The target was an SRPBCC domain-containing protein from Amycolatopsis, possibly a single domain of it: MPYPPERLWAFLVSKEGAEIWLGPGAELPRERGAVYETANGTTGEIRSFHEGDRIRLTWRPKDWDHDSTMQVTVSGTGQKSTLRFHQEWLSGPEERAGQRAYWKDVTERVVAALAER

The starting binder was an antibody Fv: VH: EVQLQESGPSLVKPSQTLSLTCSVTGDSIRRNIWSWIRKFPGNKLEYMGYITGEGDTYYHPSLKSRISITRDTSKNQHYLQLSSVTTEDTATYYCANLSRGYWGEGTLVTVSA VL: DIVLTQSPATLSVTPGDSVSLSCRASQSVYEDLHWYQQKSHESPRLLIKYASVLMSGIPSRFSGSGSGTDFTLSINSVETEDFGMYFCQQDVTPPVTFGGGTKLEIK

The predicted pose of the binder on its target:
């Protein structure tokens, strides 16, 4: 992305940014062990939070009967940054494909939102 | 208060199927992930697999051909079956909800001729 | 599979001593490393999750630290009820694995 990693990070942890990747109504906690819930029923718990670097959390959409883990990472230097989503504990190929599509859409929405600022 | 209790035979002959029951009280097994773990002589712990509230399973690859985890939500129980056992399957078997740190008391199963 | 290597295998101490138990992972587990205590004839008891978050009801003399591949469980002023086995566990990626354990025993 053609943005400093600090700017990308600041957006991702903001209210507007968190609502894009976690879900509507999300408030992203920073403390390990803190829980979150979105308006569309996604729930989880913070595993680690490294300011400006990465967040790891559990991820369970409303209709799922299991947790997964999600890692979002921001990296880069100067005016260039990289946004990466990595997810584990998915139940199979169909769920993996659905989540790949979800994170692609999230990435596009983050790019669009940053371009408008 | 959530409690988990394992039950089943303590002695199984080689080549037979090991069958255990986990009875859960204080929570519904329709929620969360419920795991089976075993502890070998010498204190080595091995994760065996889980079942979800809707019945989806995950099995450790080394056990995949021999393991089955099932449930009965009306009894609030889940079950472990391990086929074709050998003396190397002698262990204390636990059921657990790992994310919440709840473990059953464990049951020793000895595989012996 | 991610291998967790615990050291020492046995640690002999006098009540009142402070101790540190080590867990090393064969690859990064970030902070997805958890600590259990298991006393004789009891089930494992979750002490610490996410490397450093103390579980409710666990005495404050227990603490955890580390990230990535190197983790430490510390017990300040060991009490007689603390003797037993201690295990680390990771769940960063399947399968879940456990360390080989450290036995904390009275000197």
């Amino acid at each position: 992305m053609p943005y400093p990693p600090e700017r990308l990070w600041a957006f991702l942890v903001s209210k507007e940014g968190a609502e894009i990747w976690l879900g509507p109504g999300a408030e992203l906690p920073r403390e390990r062990g803190a829980v979150y819930e979105t308006a569309n029923g996604t729930t989880g718990e913070i595993r680690s939070f490294h300011e400006g670097d990465r967040i790891r959390l559990t991820w369970r959409p409303k209709d799922w009967d299991h947790d997964s883990t999600m890692q979002v990472t921001v990296s880069g230097t100067g005016q260039k940054s990289t946004l990466r989503f990595h997810q584990e504990w998915l139940s199979g190929p169909e769920e993996r494909a659905g989540q790949r599509a979800y994170w692609k859409d999230v990435t596009e929405r983050v790019v669009a939102a940053l371009a408008e600022r | 208060e959530v409690q988990l209790q394992e039950s089943g035979p303590s002695l199984v002959k080689p080549s037979q199927t090991l069958s255990l029951t986990c009875s859960v009280t204080g929570d519904s097994i329709r929620r969360n992930i419920w795991s089976w773990i075993r502890k070998f002589p010498g204190n080595k712990l091995e994760y065996m697999g889980y079942i979800t509230g809707e019945g989806d399973t995950y099995y450790h690859p080394s056990l995949k051909s021999r393991i089955s985890i099932t449930r009965d939500t009306s009894k609030n129980q889940h079950y472990l079956q391990l086929s074709s056992v050998t003396t190397e399957d002698t262990a204390t078997y636990y059921c657990a909800n790992l994310s919440r740190g709840y473990w059953g008391e464990g049951t020793l199963v000895t595989v012996s001729a | 599979d991610i291998v967790l290597t615990q050291s020492p295998a046995t640690l002999s101490v006098t009540p009142g001593d402070s101790v540190s138990l080590s867990c090393r992972a064969s690859q990064s587990v970030y902070e997805d490393l958890h600590w259990y205590q298991q006393k004789s004839h009891e089930s494992p008891r979750l002490l610490i999750k996410y490397a450093s978050v103390l579980m409710s009801g666990i005495p404050s003399r227990f603490s955890g630290s580390g990230s990535g591949t190197d983790f430490t469980l510390s017990i300040n002023s060991v009490e007689t009820e603390d003797f037993g086995m201690y295990f680390c566990q990771q769940d960063v990626t399947p399968p879940v694995t456990f360390g080989g354990g450290t036995k904390l025993e009275i000197k």

The site spanned several target strands and their neighbouring loops. VL faced a charged patch that included target Glu45, Arg47, Arg54 and Arg56, VH met the loop carrying target Asp65 and His66, and both chains touched target Trp89. Binder residues are marked VH or VL and numbered sequentially along each chain, rather than by an antibody scheme. Nothing was measured in a lab: the structures were predicted, and each effect was judged from the computed interface.

Step 1 introduced VL Asp32Glu into the starting design, the initial baseline, and the modelled interface deteriorated sharply. The CDR-L1 aspartate had rested against target Arg47 and formed salt bridges with it and target Arg56. With glutamate, the Fv could not be placed reliably. Since the charge was unchanged, the extra methylene probably put the carboxylate out of register with the arginines.

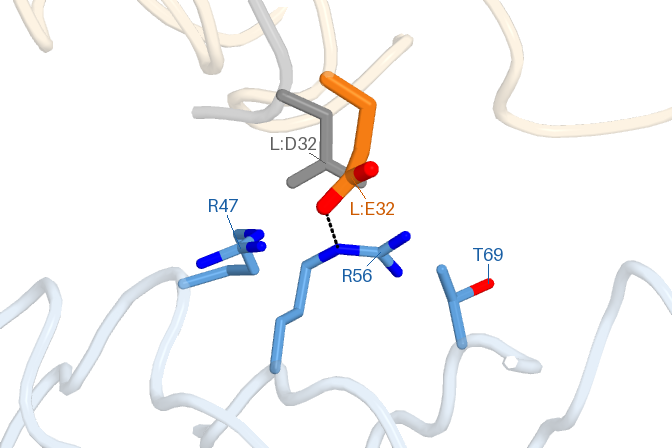
VL Asp32Glu is shown with the old side chain in gray, the new one in orange, and target Arg47, Arg56 and Thr69 in blue. Here and below, any dashes link polar atoms that lie close in one sampled model; the text counts only contacts that most of the models share.

Step 2 combined VH Asn32Ser, VL Tyr30Arg and VL Val53Thr, which were expected to reduce affinity greatly. VL Tyr30 had lain against target Arg54, Arg56 and Gln71, and VL Val53 against target Arg32, while VH Asn32 had only grazed the target. No dependable binding position emerged. Repulsion between the new arginine and the target's arginines was a plausible cause, though the mutations were not tested separately.

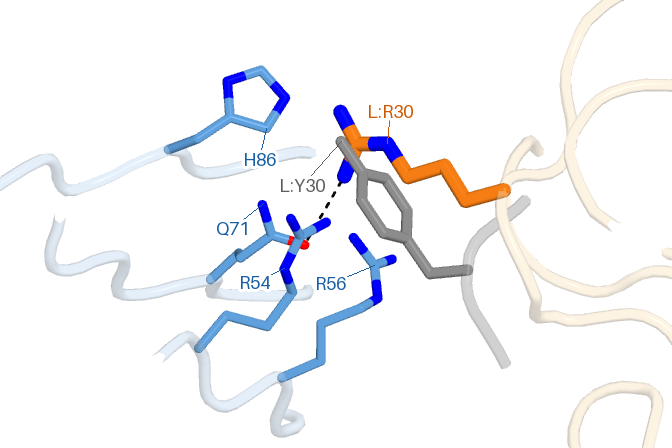
VL Tyr30Arg is shown beside target Arg54, Arg56, Gln71 and His86.

In step 3, VL Glu31Arg, VL Asp91Asn and VL Pro95Leu made the modelled interface much worse. VL Glu31 had hydrogen-bonded to target Ser48 and His50 and paired with target Arg54, while VL Asp91 had paired with target Arg47. The Fv now sat differently, with VL Arg31 just brushing target Arg47 and VL Asn91 hydrogen-bonding to target Arg56 and Thr69. VL position 95 made no lasting contact in either design. Removing two acids and adding a base probably spoiled the match to this basic surface.

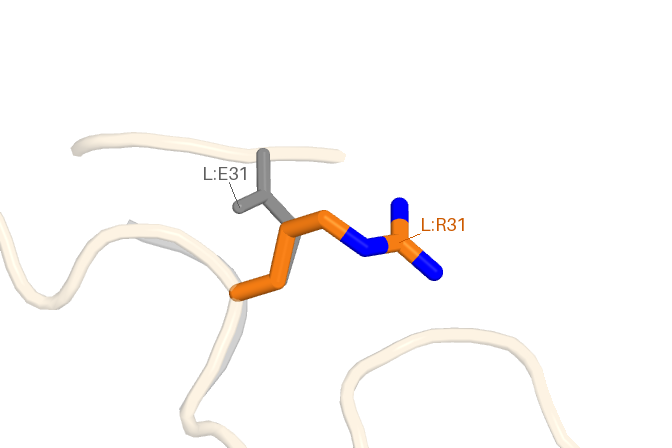
VL Glu31Arg is shown with the old binder laid onto the new pose and no target residue near enough to draw.

Step 4 brought VH Glu54Tyr, VL Thr93Leu and VL Val96Tyr, with a large predicted loss of affinity. Previously VH Glu54 had made a backbone hydrogen bond with target Asp65, VL Thr93 had hydrogen-bonded to target Glu88, and VL Val96 had touched target Trp89. The bulky tyrosines may have crowded the interface, but the variant's placement was too uncertain to show this.

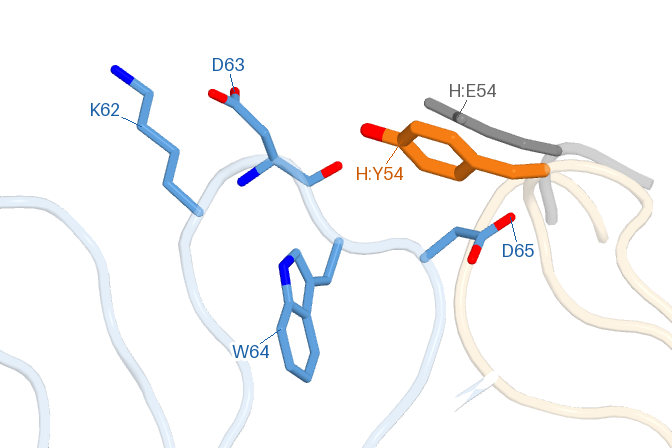
VH Glu54Tyr is laid onto the earlier design's pose, near target Lys62, Asp63, Trp64 and Asp65.

Step 5 combined VH Tyr50Ile, VH Thr52Ile and VL Ser52Ala, and the modelled interface improved. In CDR-H2, VH Thr52 had hydrogen-bonded to target Asp65, whereas the isoleucine packed against target His66 and Ser91. VH Ile50 gave up the tyrosine's contact with target Trp89, and VL Ala52 lost the serine's hydrogen bond to target Arg32.

Nearby, VH Arg31 gained a backbone hydrogen bond with target Arg60, and VH Ile33 settled against target Asp65 as VH Glu54 lost its hold on that residue. The new packing, and less contact between two acids, may have outweighed the losses, although no single mutation could be credited. All three were carried into the new baseline.

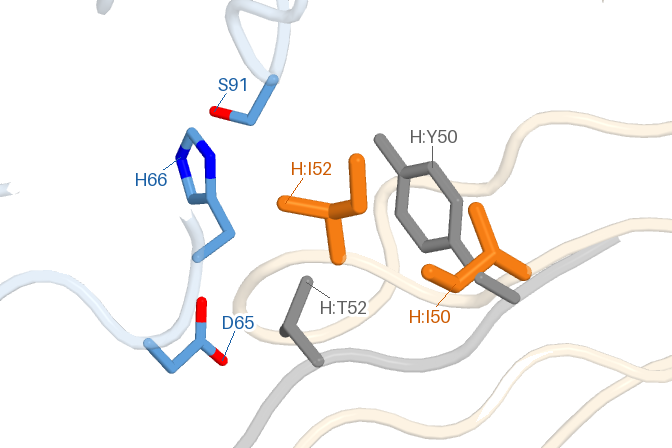
VH Thr52Ile and VH Tyr50Ile are shown with target Asp65, His66 and Ser91, the old binder laid onto the new pose.

Step 6, VH Arg31Lys, left predicted affinity about the same. This CDR-H1 position kept its backbone hydrogen bond with target Arg60, which suggested that the contact depended little on which basic side chain was present. Lysine avoided the close approach of two positive charges, but without evident benefit, and the baseline kept arginine.

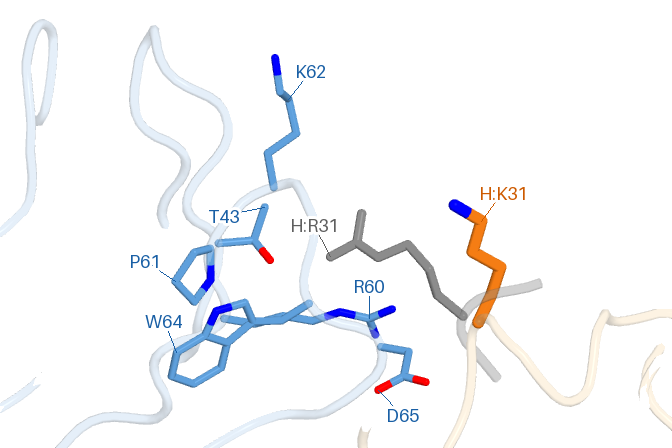
VH Arg31Lys is shown with target Arg60, Pro61, Lys62, Trp64 and Asp65.

Step 7 tested VL Glu31Tyr, which was expected to reduce affinity severely. The glutamate had supplied a salt bridge to target Arg54 and hydrogen bonds to target Ser48 and His50, and without it the Fv found no convincing position. A large neutral ring apparently could not replace a carboxylate among these polar partners, in keeping with step 3.

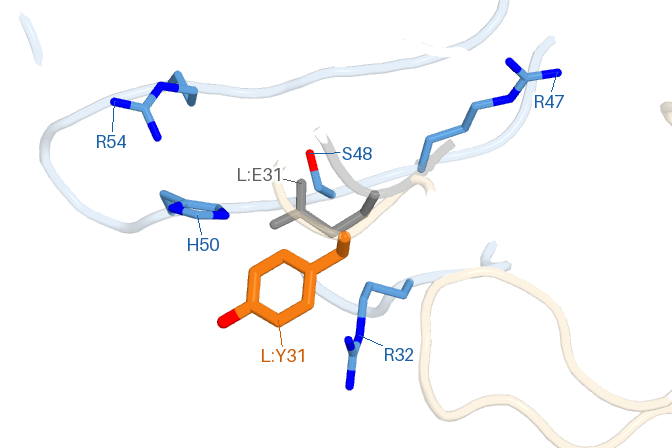
VL Glu31Tyr is shown among target Arg32, Arg47, Ser48, His50 and Arg54.

With VL Asp32Ser, VL Lys49Gly and VL Thr93Ile in step 8, the modelled interface deteriorated heavily. The mutations removed the acid paired with target Arg47 and Arg56, the framework lysine paired with target Glu45, and the hydroxyl bonded to target Glu88. The resulting complex was too uncertain to interpret, but the missing salt bridges offered the likeliest explanation.

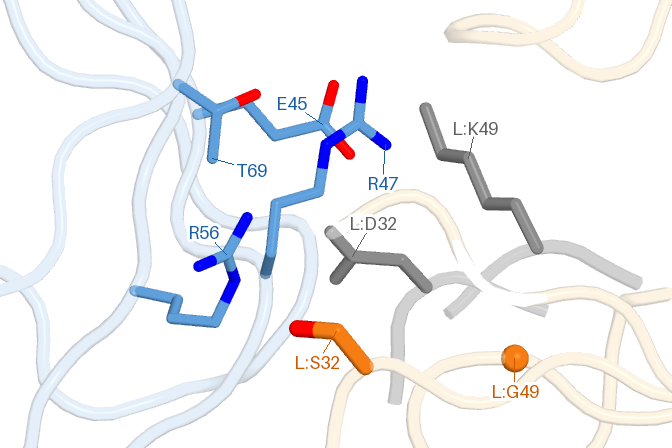
VL Asp32Ser and VL Lys49Gly are shown with target Glu45, Arg47, Arg56 and Thr69.

Step 9 introduced VH Ile33Gln, VL Tyr50Thr and VL Thr93Met, and expected affinity was essentially unchanged. VH Gln33 kept the contact with target His66 and exchanged packing on target Asp65 for a hydrogen bond to the backbone of target Asp67. In CDR-L2, VL Thr50 retained the backbone hydrogen bond with target Arg32 and the contact with target Arg47, but no longer reached target Gly33 or Glu45. VL Met93 leaned on target Glu88 instead of hydrogen-bonding to it. Either each change was mild or gains offset losses, and none was carried forward.

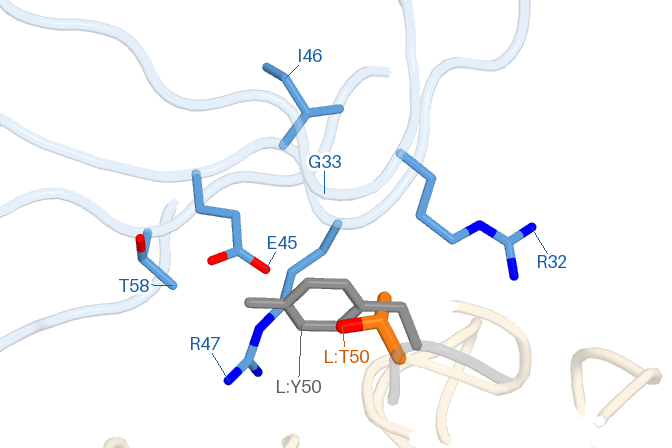
VL Tyr50Thr is shown with target Arg32, Gly33, Glu45, Ile46, Arg47 and Thr58.

Step 10 made VH Ile33Leu, VH Gly53Val and VL Asp91Asn, and predicted affinity fell steeply. VH Ile33 had packed against target Asp65 and His66, VH Gly53 had made a backbone hydrogen bond with that aspartate, and VL Asp91 had formed a salt bridge with target Arg47. No trustworthy arrangement replaced these contacts. Asparagine lacks the charge for the bridge, and valine may have strained a loop shape suited to glycine, so either could have contributed.

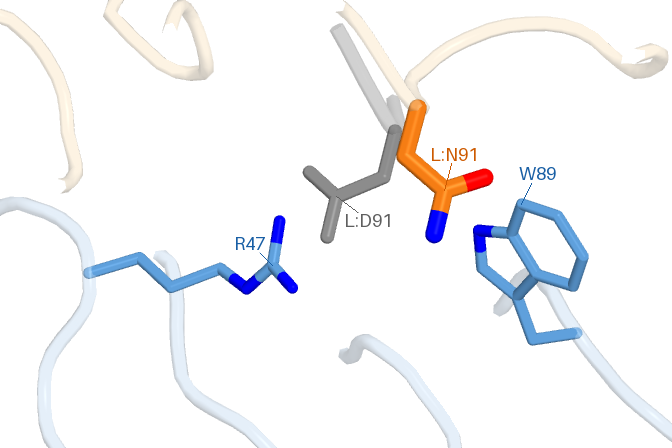
VL Asp91Asn is laid onto the earlier design's pose, beside target Arg47 and Trp89.

In step 11, VL Lys49Asn, VL Tyr50Lys and VL Thr93Ile left the modelled interface far poorer. VL Lys49 and VL Tyr50 had both engaged target Glu45, and the tyrosine had also lain against target Arg47. The variant had no well-defined placement. Because step 9 had tolerated other residues at VL positions 50 and 93, suspicion fell on the loss of the VL Lys49 salt bridge or the new positive charge near target Arg47.

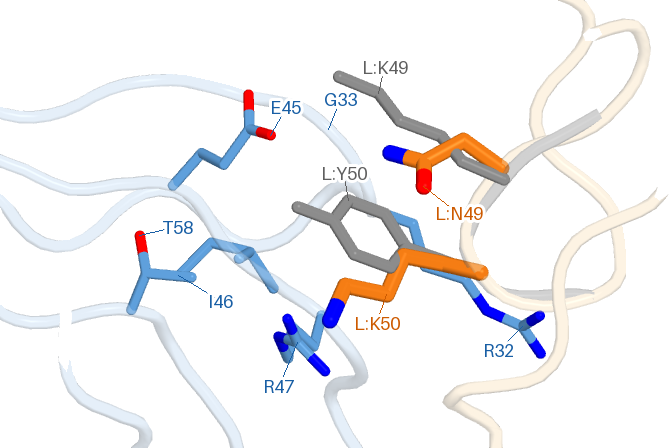
VL Tyr50Lys and VL Lys49Asn are laid onto the earlier design's pose, near target Arg32, Gly33, Glu45 and Arg47.

Step 12 combined VH Asp56Trp, VL Asp32Asn and VL Val92Glu, which were expected to reduce affinity by a wide margin. VH Asp56 had touched target Ser91, and VL Val92 had only skimmed target Arg56, Glu88 and Trp89. The new contacts could not be determined. Neutralizing VL Asp32 would have broken its bridges to the target's arginines, though the tryptophan's bulk or a new acid near target Glu88 might also have hurt.

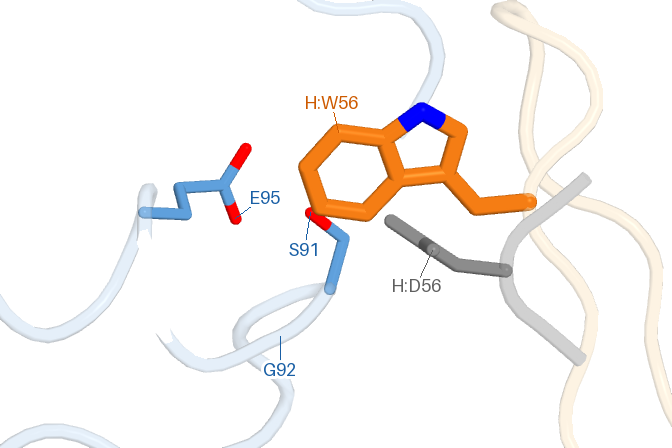
VH Asp56Trp is laid onto the earlier design's pose, beside target Ser91, Gly92 and Glu95.

Step 13 tested VH Ile52Asn, and the modelled interface deteriorated greatly. Where isoleucine had packed against target His66 and Ser91, asparagine made only a glancing contact with the serine. VH Ile33 came away from target Asp65 and VH Asp56 from target Ser91, while VH Glu54 moved back beside target Asp65. This partly undid the rearrangement of step 5, suggesting that nonpolar packing at VH position 52 helped seat the surrounding loops.

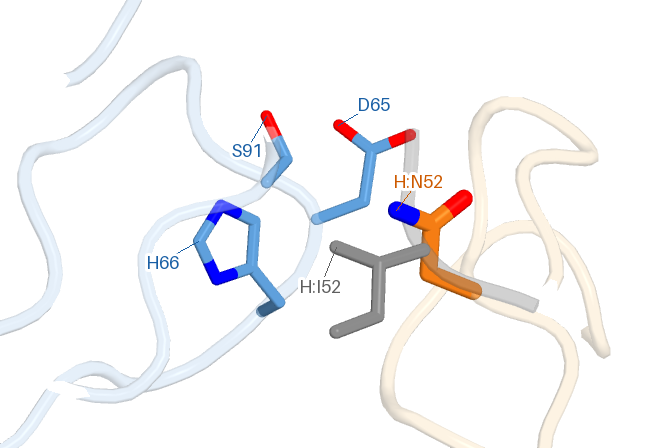
VH Ile52Asn is shown with target Asp65, His66 and Ser91.

Step 14 brought VL Tyr30Phe, VL Glu31Gly and VL Val92Tyr, with a major drop in expected affinity. Phenylalanine preserved the ring that had rested on target Arg54 and Arg56, but glycine removed the side chain that had bonded to target Ser48, His50 and Arg54. The Fv's position became unreliable. Step 7 pointed to the lost glutamate as a likely cause, without clearing the other two mutations.

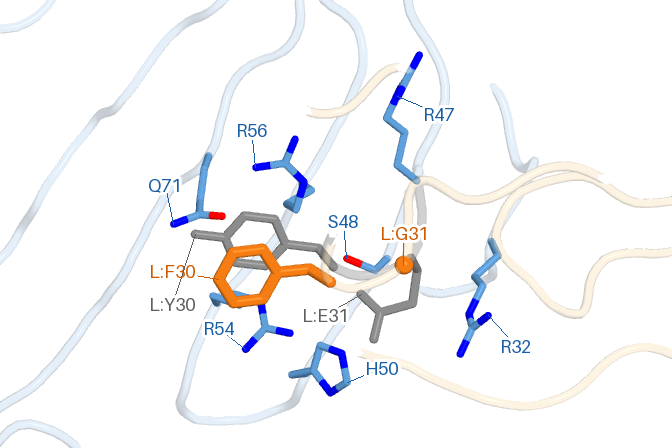
VL Glu31Gly and VL Tyr30Phe are laid onto the earlier design's pose, near target Ser48, His50, Arg54, Arg56 and Gln71.

Step 15 tested VL Thr93Arg, which was expected to enhance affinity. The CDR-L3 threonine had hydrogen-bonded to target Glu88, and the arginine packed against that residue instead. A positive charge near the acid may have helped, since methionine had packed there in step 9 with no net gain, albeit alongside other mutations. No salt bridge to target Glu88 was seen, however, so the contacts did not fully explain the result. The mutation joined the baseline.

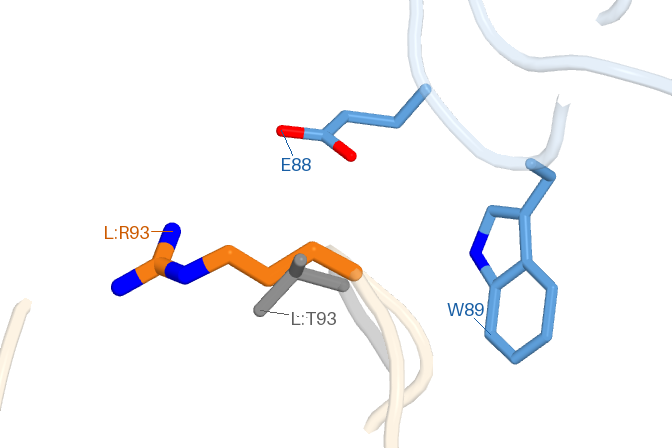
VL Thr93Arg is shown with target Glu88 and Trp89.

The best design overall carried VH Tyr50Ile, VH Thr52Ile, VL Ser52Ala and VL Thr93Arg, and its confidently modelled interface was far better than the starting one: VH: EVQLQESGPSLVKPSQTLSLTCSVTGDSIRRNIWSWIRKFPGNKLEYMGIIIGEGDTYYHPSLKSRISITRDTSKNQHYLQLSSVTTEDTATYYCANLSRGYWGEGTLVTVSA VL: DIVLTQSPATLSVTPGDSVSLSCRASQSVYEDLHWYQQKSHESPRLLIKYAAVLMSGIPSRFSGSGSGTDFTLSINSVETEDFGMYFCQQDVRPPVTFGGGTKLEIK

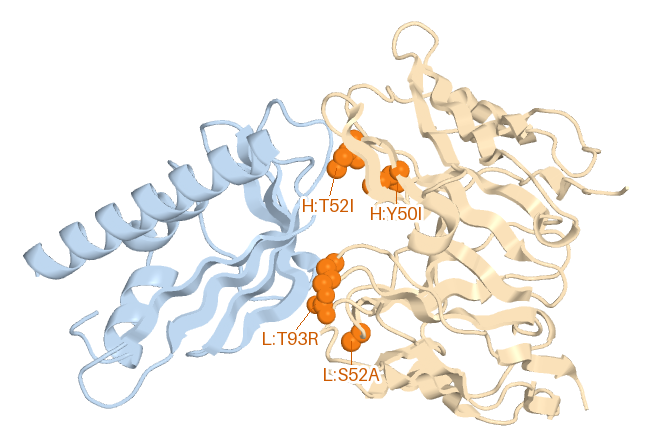
The whole final complex is shown with the target in pale blue, the binder in pale orange, and the side chains that differ from the start as orange spheres.

Against this target, the predictions favored acidic VL residues facing the arginine-rich strands. The clearest cases were VL Asp32 against target Arg47 and Arg56, where even glutamate was disfavored, and VL Glu31 against target Ser48 and His50. Combined mutations gave less direct support for keeping VL Asp91 by target Arg47, VL Lys49 by target Glu45, and the VL Tyr30 ring over target Arg54 and Arg56.

Around that core, the predictions preferred nonpolar isoleucine at VH position 52, against target His66 and Ser91, and a long, basic arginine at VL position 93, against target Glu88. VH positions 31 and 33 and VL position 50 tolerated some change. The changes to avoid, as modelled, were removing or lengthening the VL acids and putting polar asparagine at VH position 52, and probably also adding positive charge opposite the target's arginines.